Reshaping a minibinder against a TusA family sulfurtransferase

The starting design is a 78-residue minibinder that lays its second and third helices against a largely helical surface of its target, a sulfurtransferase of the TusA family.

Target sequence: MGTELYWVYRPFRNALRRFVGHHPLKSVCKQELSGDREIDITTDTCPMTFVRTRLALDRMQSGATLLIRLRGDEPRKNLPRSAAEQGHAVLAQQELEDGTTLLLLRKG

Starting design: PSAAERRVRRVMREVARGRLSPRRLARYERMLVRLARRMNRRAPPGRRSPREARLYDLALDALVMVEREAERKRRAAA

Computed backbone of the complex, before any changes:
Amino acid sequence: MGTELYWVYRPFRNALRRFVGHHPLKSVCKQELSGDREIDITTDTCPMTFVRTRLALDRMQSGATLLIRLRGDEPRKNLPRSAAEQGHAVLAQQELEDGTTLLLLRKG
Amino acid sequence: PSAAERRVRRVMREVARGRLSPRRLARYERMLVRLARRMNRRAPPGRRSPREARLYDLALDALVMVEREAERKRRAAA
Repeated sequence: MGTELYWVYRPFRNALRRFVGHHPLKSVCKQELSGDREIDITTDTCPMTFVRTRLALDRMQSGATLLIRLRGDEPRKNLPRSAAEQGHAVLAQQELEDGTTLLLLRKG
Repeated sequence: PSAAERRVRRVMREVARGRLSPRRLARYERMLVRLARRMNRRAPPGRRSPREARLYDLALDALVMVEREAERKRRAAA
């Protein structure tokens, strides 16, 4: 069963403020990575993690950025390596507390 | 090229023609997924010969084509 790729443009979000007193929920936000497009492959396993990443990148122009939400040791190690081998830039990689990895690529 | 490479390229040609049923696309997807997983077990990333790397990349290319075509057909049926 394939999971449809999820196409979402997300604007850059502000970094978390260090103040936590009386504040709107927005003012206690962590800094979040964002890209021109985003996919969530946290429920995919090899090789579909690579396939869905490639499909997303194929629909983008050079220089555009893709934020990927992923889980698991295999994609965490292998997706950044594969992207670099294919000429894309790995701009950032961030591990979240819930086990999700955020991977930000710029299409080469 | 190997027999496996020829088979994957044949699937790619059939997908490119745009006449495969969703059931046939799903069958090709399953076949290509099994091939990729088998290759990963025998020659993990970083331990592949150039020939094995080429075949794995080709299988991924074919899977991308299959997934793109399947999505196209779902949107056309909506």

The binder's second helix sets Val33 and Ala36 against target Pro47, while its Arg37 forms hydrogen bonds to the adjoining target loop. From the third helix, Leu60, Leu63 and Val64 cover a nonpolar patch formed by target Pro47, Phe50, Val51 and Leu55. Salt bridges line the edge, joining binder Asp61, Glu67, Arg68 and Glu71 to target Arg54, Arg52, Asp58 and Arg59, respectively.

All the structures here are predicted, and every effect on binding is computed from them, not measured. Each step edits the best design so far, called the baseline, and is compared with it.

What happens with L63R, at a leucine that rests on target Pro47 and Val51? The predicted loss is large, and the baseline stays. The variant has no reliable placement on the target, so its contacts cannot be read, but burying a charge against two nonpolar side chains is probably costly.

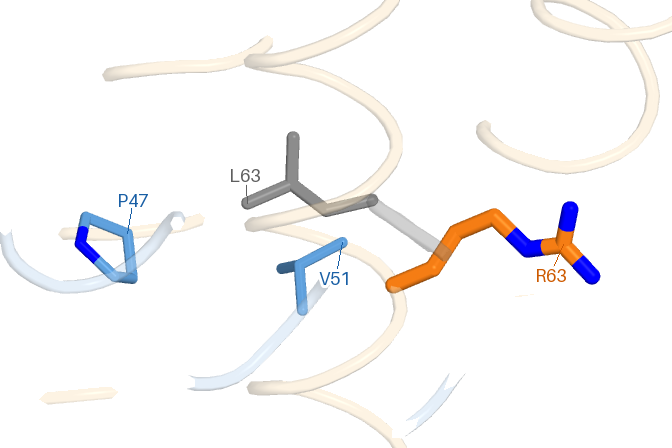
L63R beside target Pro47 and Val51, with the old side chain in gray, the new one in orange and target residues in blue. Here and below, any dashes link polar atoms that lie close in one sampled model; the text follows the consensus of the predictions, so the two can differ.

How about R42E, which reverses a second-helix charge that has no steady contact with the target? Predicted affinity is about the same, and the edit is not kept. The glutamate finds no partner either, which likely explains the indifference.

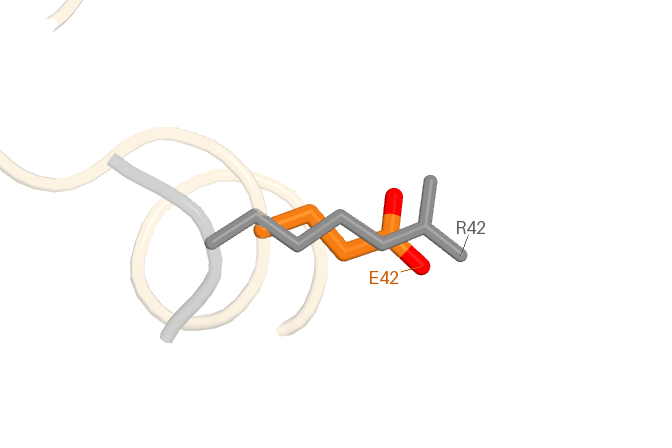
R42E, with no target residue near enough to be drawn.

What does Y56N/L63Q/R68F do? Binder Tyr56 grazes target Cys46, Pro47 and Phe50, binder Leu63 covers the nonpolar patch, and binder Arg68 lies on target Leu55 while pairing with Asp58. Together the edits are expected to hurt badly, and they are dropped. No dependable complex emerges. A polar group at position 63 is a plausible cause, given the arginine result, but the other edits may share the blame.

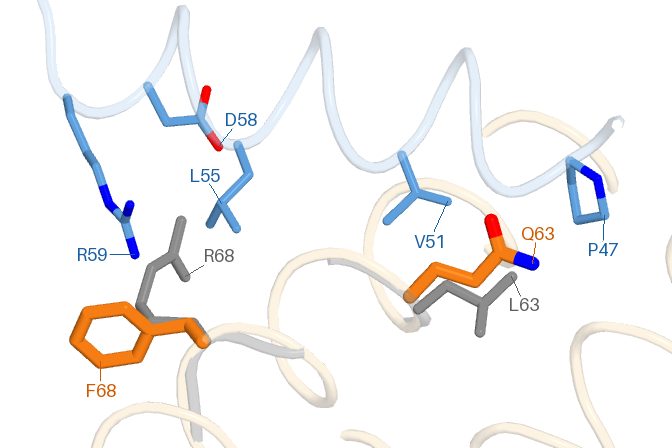
R68F and L63Q, overlaid on the baseline's pose, with target Pro47, Val51, Leu55, Asp58 and Arg59.

What if D61F replaces the aspartate that pairs with target Arg54? Predicted affinity is lower, so the aspartate stays. The phenylalanine makes no lasting contact, and the binder appears to give up a salt bridge for nothing in return.

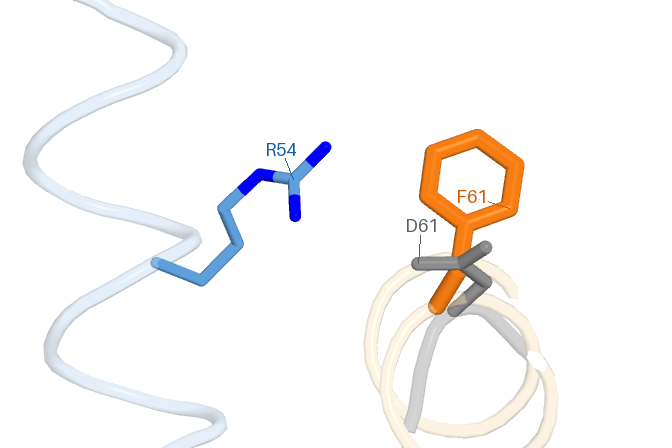
D61F next to target Arg54.

And E71D, which shortens the acid paired with target Arg59? There is no real predicted change, and the baseline stands. Aspartate makes the same salt bridge, while binder Val33 picks up target Met48. Charge seems to matter more than reach here.

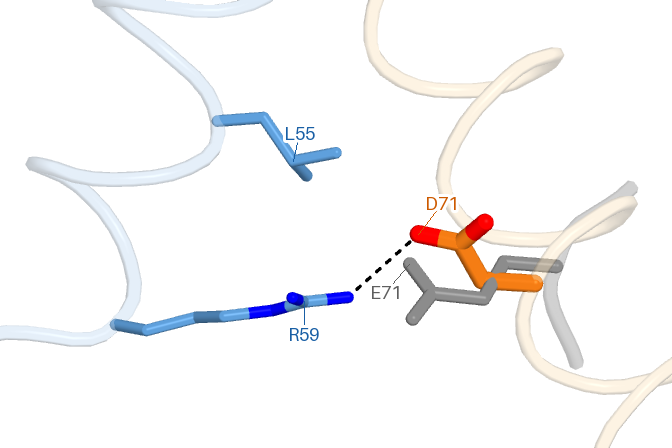
E71D with target Leu55 and Arg59.

How does E29Y/E67Q/E71R fare? Binder Glu29 only brushes target Met48, binder Glu67 lies across target Met48 and Val51 and pairs with Arg52, and binder Glu71 pairs with target Arg59. A large predicted loss rules the set out. The new tyrosine does settle against Met48, but the glutamine hardly reaches the target, and the new arginine faces the like charge of Arg59. Elsewhere, binder Asp57 gains a salt bridge to target Arg54, and binder Val64 leaves target Val51. Removing two acids from an arginine-rich edge probably outweighs the added contacts.

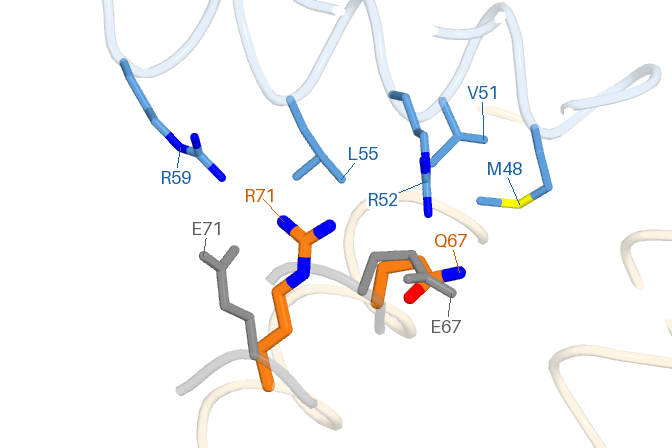
E67Q and E71R among target Met48, Val51, Arg52, Leu55 and Arg59.

What comes of L60Y, where the leucine leans on target Phe50? Predicted affinity holds about level, and leucine is retained. Tyrosine meets target Phe50, Val51 and Arg54 and forms a hydrogen bond to the Phe50 backbone, while binder Glu29 and Val33 reach target Met48. These extra contacts do not explain the flat result.

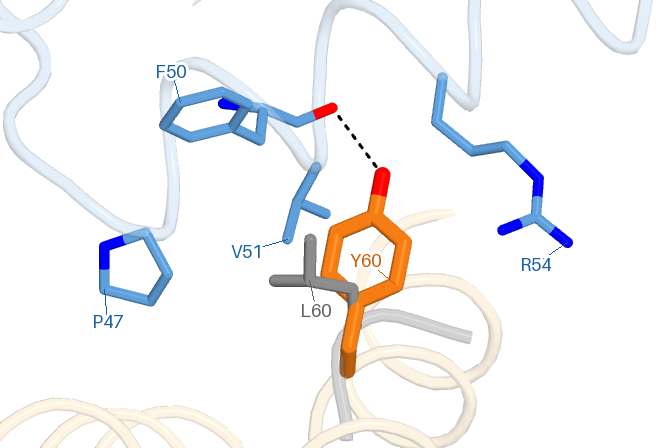
L60Y with target Pro47, Phe50, Val51 and Arg54.

What should we expect from P45A/L60V/E67D? The binder's loop residue Pro45 touches target Asn78, its Leu60 meets target Phe50, and its Glu67 engages target Met48, Val51 and Arg52. Predicted affinity is far lower, and none of the edits is kept. The alanine loses contact, the valine and aspartate only skim the surface, and binder Arg68 comes off target Leu55. The smaller side chains seem to fall short of their partners, though their shares of the loss cannot be separated.

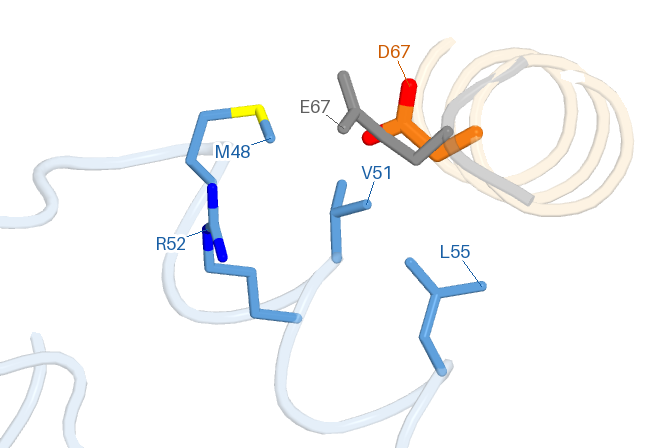
E67D with target Met48, Val51, Arg52 and Leu55.

Where does R37F/L63V/E67H lead? Binder Arg37 forms hydrogen bonds to target Thr45 and the Cys46 backbone, while binder Leu63 and Glu67 both lie against target Val51 and its neighbours. It leads to a heavy predicted loss, leaving the baseline in place. The variant cannot be placed with confidence. Phenylalanine cannot supply arginine's hydrogen bonds, valine is shorter than leucine, and histidine lacks the negative charge, so any of the three could contribute.

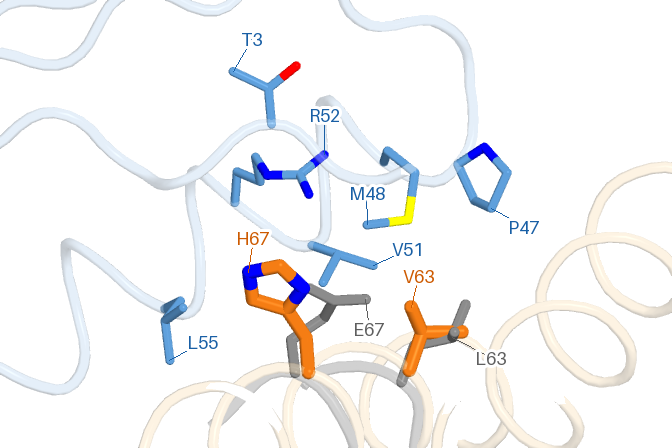
E67H and L63V, overlaid on the baseline's pose, with target residues including Pro47, Met48, Val51 and Arg52.

What about N40F/Y56W/D57N? Binder Asn40 just brushes target Cys46, binder Tyr56 grazes target Cys46, Pro47 and Phe50, and binder Asp57 has no steady partner. This step brings a predicted gain and becomes the baseline. The phenylalanine nestles against target Cys46, Phe50, Glu74 and Asn78, the tryptophan rests on Phe50, and the asparagine forms hydrogen bonds to target Arg54 and Gln86. Binder Arg37 also gains target Pro47, and binder Leu60 gains target Arg54. Enclosing the target's aromatic ring and adding polar contacts nearby plausibly both help, but no single edit can claim the credit.

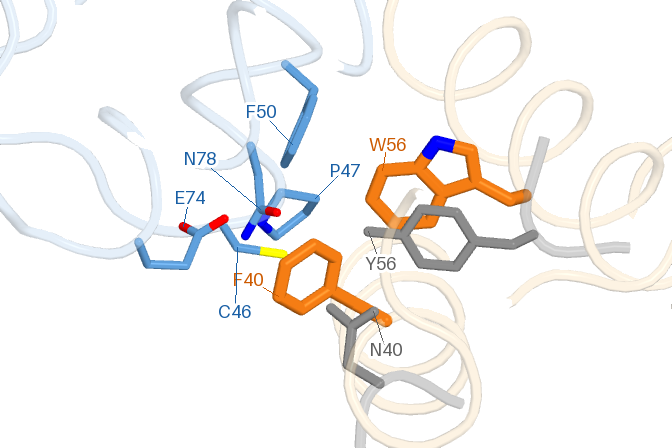
N40F and Y56W with target Cys46, Pro47, Phe50, Glu74 and Asn78.

How does the design respond to F40L, at the ring that now meets target Cys46, Phe50, Glu74 and Asn78? Predicted affinity scarcely moves, and phenylalanine stays. Leucine holds all those partners but Asn78, although target Arg54 loses a hydrogen bond from binder Asn57 and its packing with binder Leu60. A sizeable nonpolar side chain may be enough at this position.

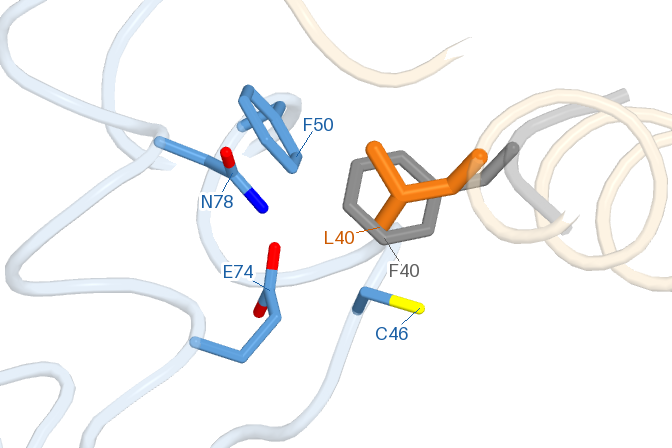
F40L with target Cys46, Phe50, Glu74 and Asn78.

What follows from E29D/F40N/L60K? Binder Glu29 has no steady partner, binder Phe40 fills the site just described, and binder Leu60 rests on target Phe50 and Arg54. The combination is expected to hurt and is set aside. The aspartate remains free, the asparagine only grazes target Cys46, and the lysine keeps just Phe50. The binder shifts, its Val33 leaving target Pro47 and its Asn57 losing a hydrogen bond to target Arg54. A likely cause is poorer nonpolar cover around Phe50.

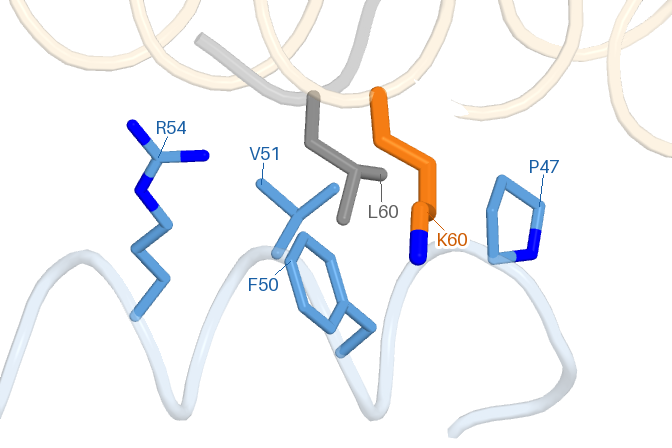
L60K with target Pro47, Phe50, Val51 and Arg54.

What is the effect of V64L, at a valine now lying on target Arg54 and Leu55? Predicted affinity falls, so valine remains. Leucine keeps both partners and adds target Val51, so the contacts do not account for the loss. The space may simply suit a smaller side chain.

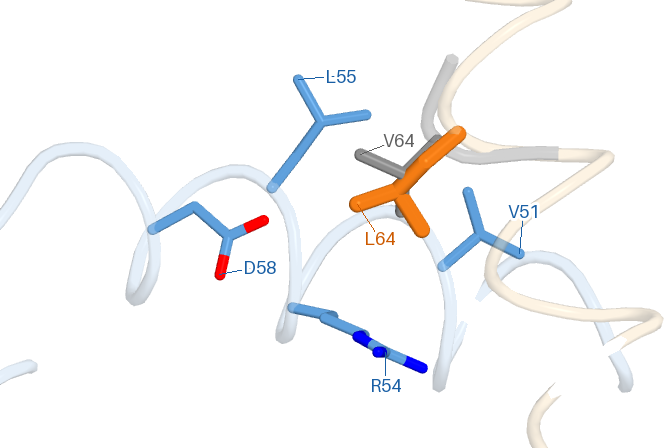
V64L with target Val51, Arg54, Leu55 and Asp58.

And L60F, replacing the leucine against target Phe50 and Arg54? The edit is rejected with a large predicted loss. The ring keeps both partners and reaches target Val51, as does binder Glu67, while binder Asn57 loses a hydrogen bond to target Arg54. That bond also disappears with F40L at no evident cost, so it is a weak explanation. Since tyrosine is tolerated here in the starting design, perhaps a ring becomes crowded once binder Phe40 and Trp56 are present.

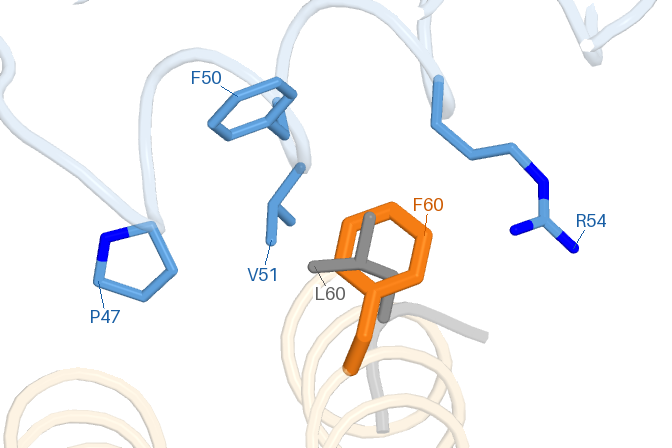
L60F with target Pro47, Phe50, Val51 and Arg54.

How does A36G/R37E/N57D turn out? Binder Ala36 and Arg37 lie on target Pro47, the arginine also bonds to the target's Cys46 backbone, and binder Asn57 bonds to target Arg54 and Gln86. Predicted affinity is lower, and the baseline holds. All three replacements make only glancing contact, although binder Val33 gains target Met48 and binder Trp56 gains target Pro47. The missing hydrogen bonds probably matter, and glycine may also loosen the helix.

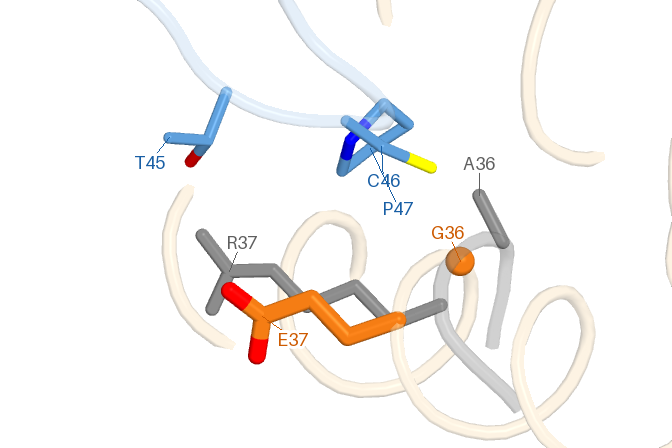
R37E and A36G with target Thr45, Cys46 and Pro47.

What does R48M do, at a binder loop position with no steady target contact? It is expected to help, and the variant becomes the baseline. The methionine has no steady contact either, but nearby binder Pro45 moves from target Asn78 to Phe50. The benefit may be indirect, arising from how the loop sits.

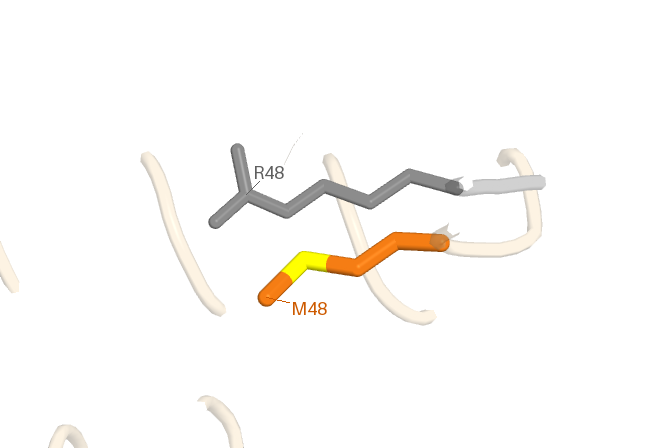
R48M in the binder, with no target residue near enough to be drawn.

What happens with R37E/F40V/E67R? Binder Arg37 engages target Thr45, Cys46 and Pro47, binder Phe40 meets target Cys46, Phe50 and Glu74, and binder Glu67 now rests on target Met48 alone. The result is a predicted loss, and the edits are discarded. The glutamate hardly reaches the target, the valine retains only Cys46, and the arginine still lies on Met48. Binder Trp56 gains target Cys46, while binder Val33 leaves target Pro47. The thinner contacts at positions 37 and 40 are the likeliest causes, though neither is isolated.

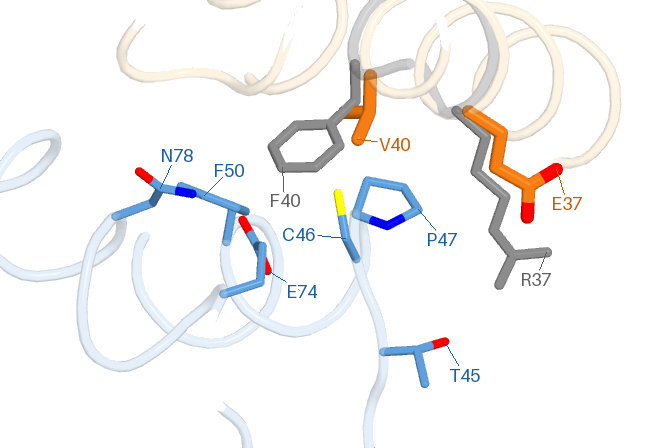
F40V and R37E with target Thr45, Cys46, Pro47, Phe50, Glu74 and Asn78.

How about L63M, at the leucine now resting on target Val51? Predicted affinity drops, and leucine stays. Methionine touches both Pro47 and Val51 on the target, but binder Glu67 loses target Met48. Being nonpolar is apparently not enough here, and leucine's branched shape may fit better than a flexible chain.

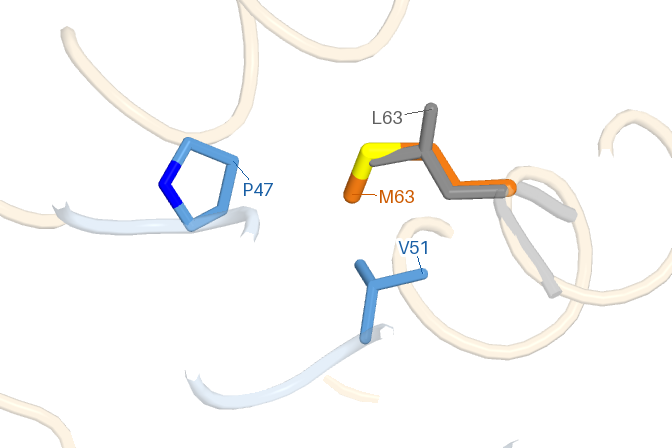
L63M with target Pro47 and Val51.

The best design overall carries N40F/R48M/Y56W/D57N. Its interface is modelled with confidence, and its predicted affinity is far higher than that of the start.

Final design: PSAAERRVRRVMREVARGRLSPRRLARYERMLVRLARRMFRRAPPGRMSPREARLWNLALDALVMVEREAERKRRAAA

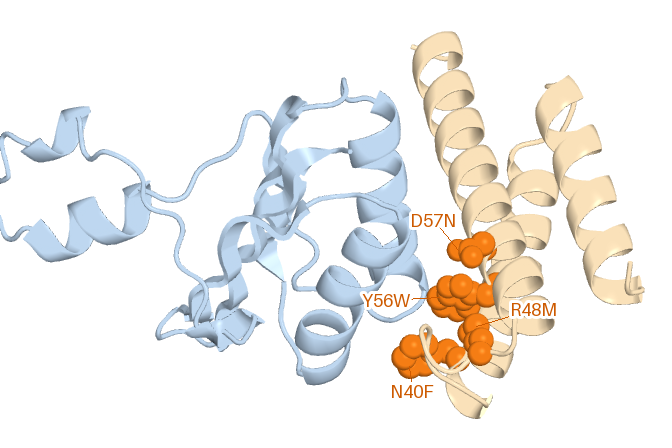
The final complex, with the target in pale blue, the binder in pale orange and the side chains that differ from the start as orange spheres.

What, then, does this target want from a binder? The predictions favor closely fitted nonpolar cover over its Pro47, Phe50, Val51 and Leu55. On the binder, that means Val33 and Ala36, leucines at 60 and 63, and a compact valine at 64. Around target Phe50, they favor phenylalanine or leucine at binder position 40, in company with Trp56 and Asn57, and methionine at loop position 48, which seems to act indirectly.

At the edge, the predictions favor hydrogen bonds from binder Arg37 to target Thr45 and Cys46, and acids at binder positions 61 and 71 facing target Arg54 and Arg59, with either acid serving at 71. Binder Glu67 is worth keeping, though it, like Arg37, is only ever changed alongside other residues. The things to avoid in the binder are a polar or charged side chain at 63, a small one at 40, a positive charge at 71, and extra bulk at 60 or 64 once the neighbouring rings are in place. Added contacts alone do not promise higher predicted affinity.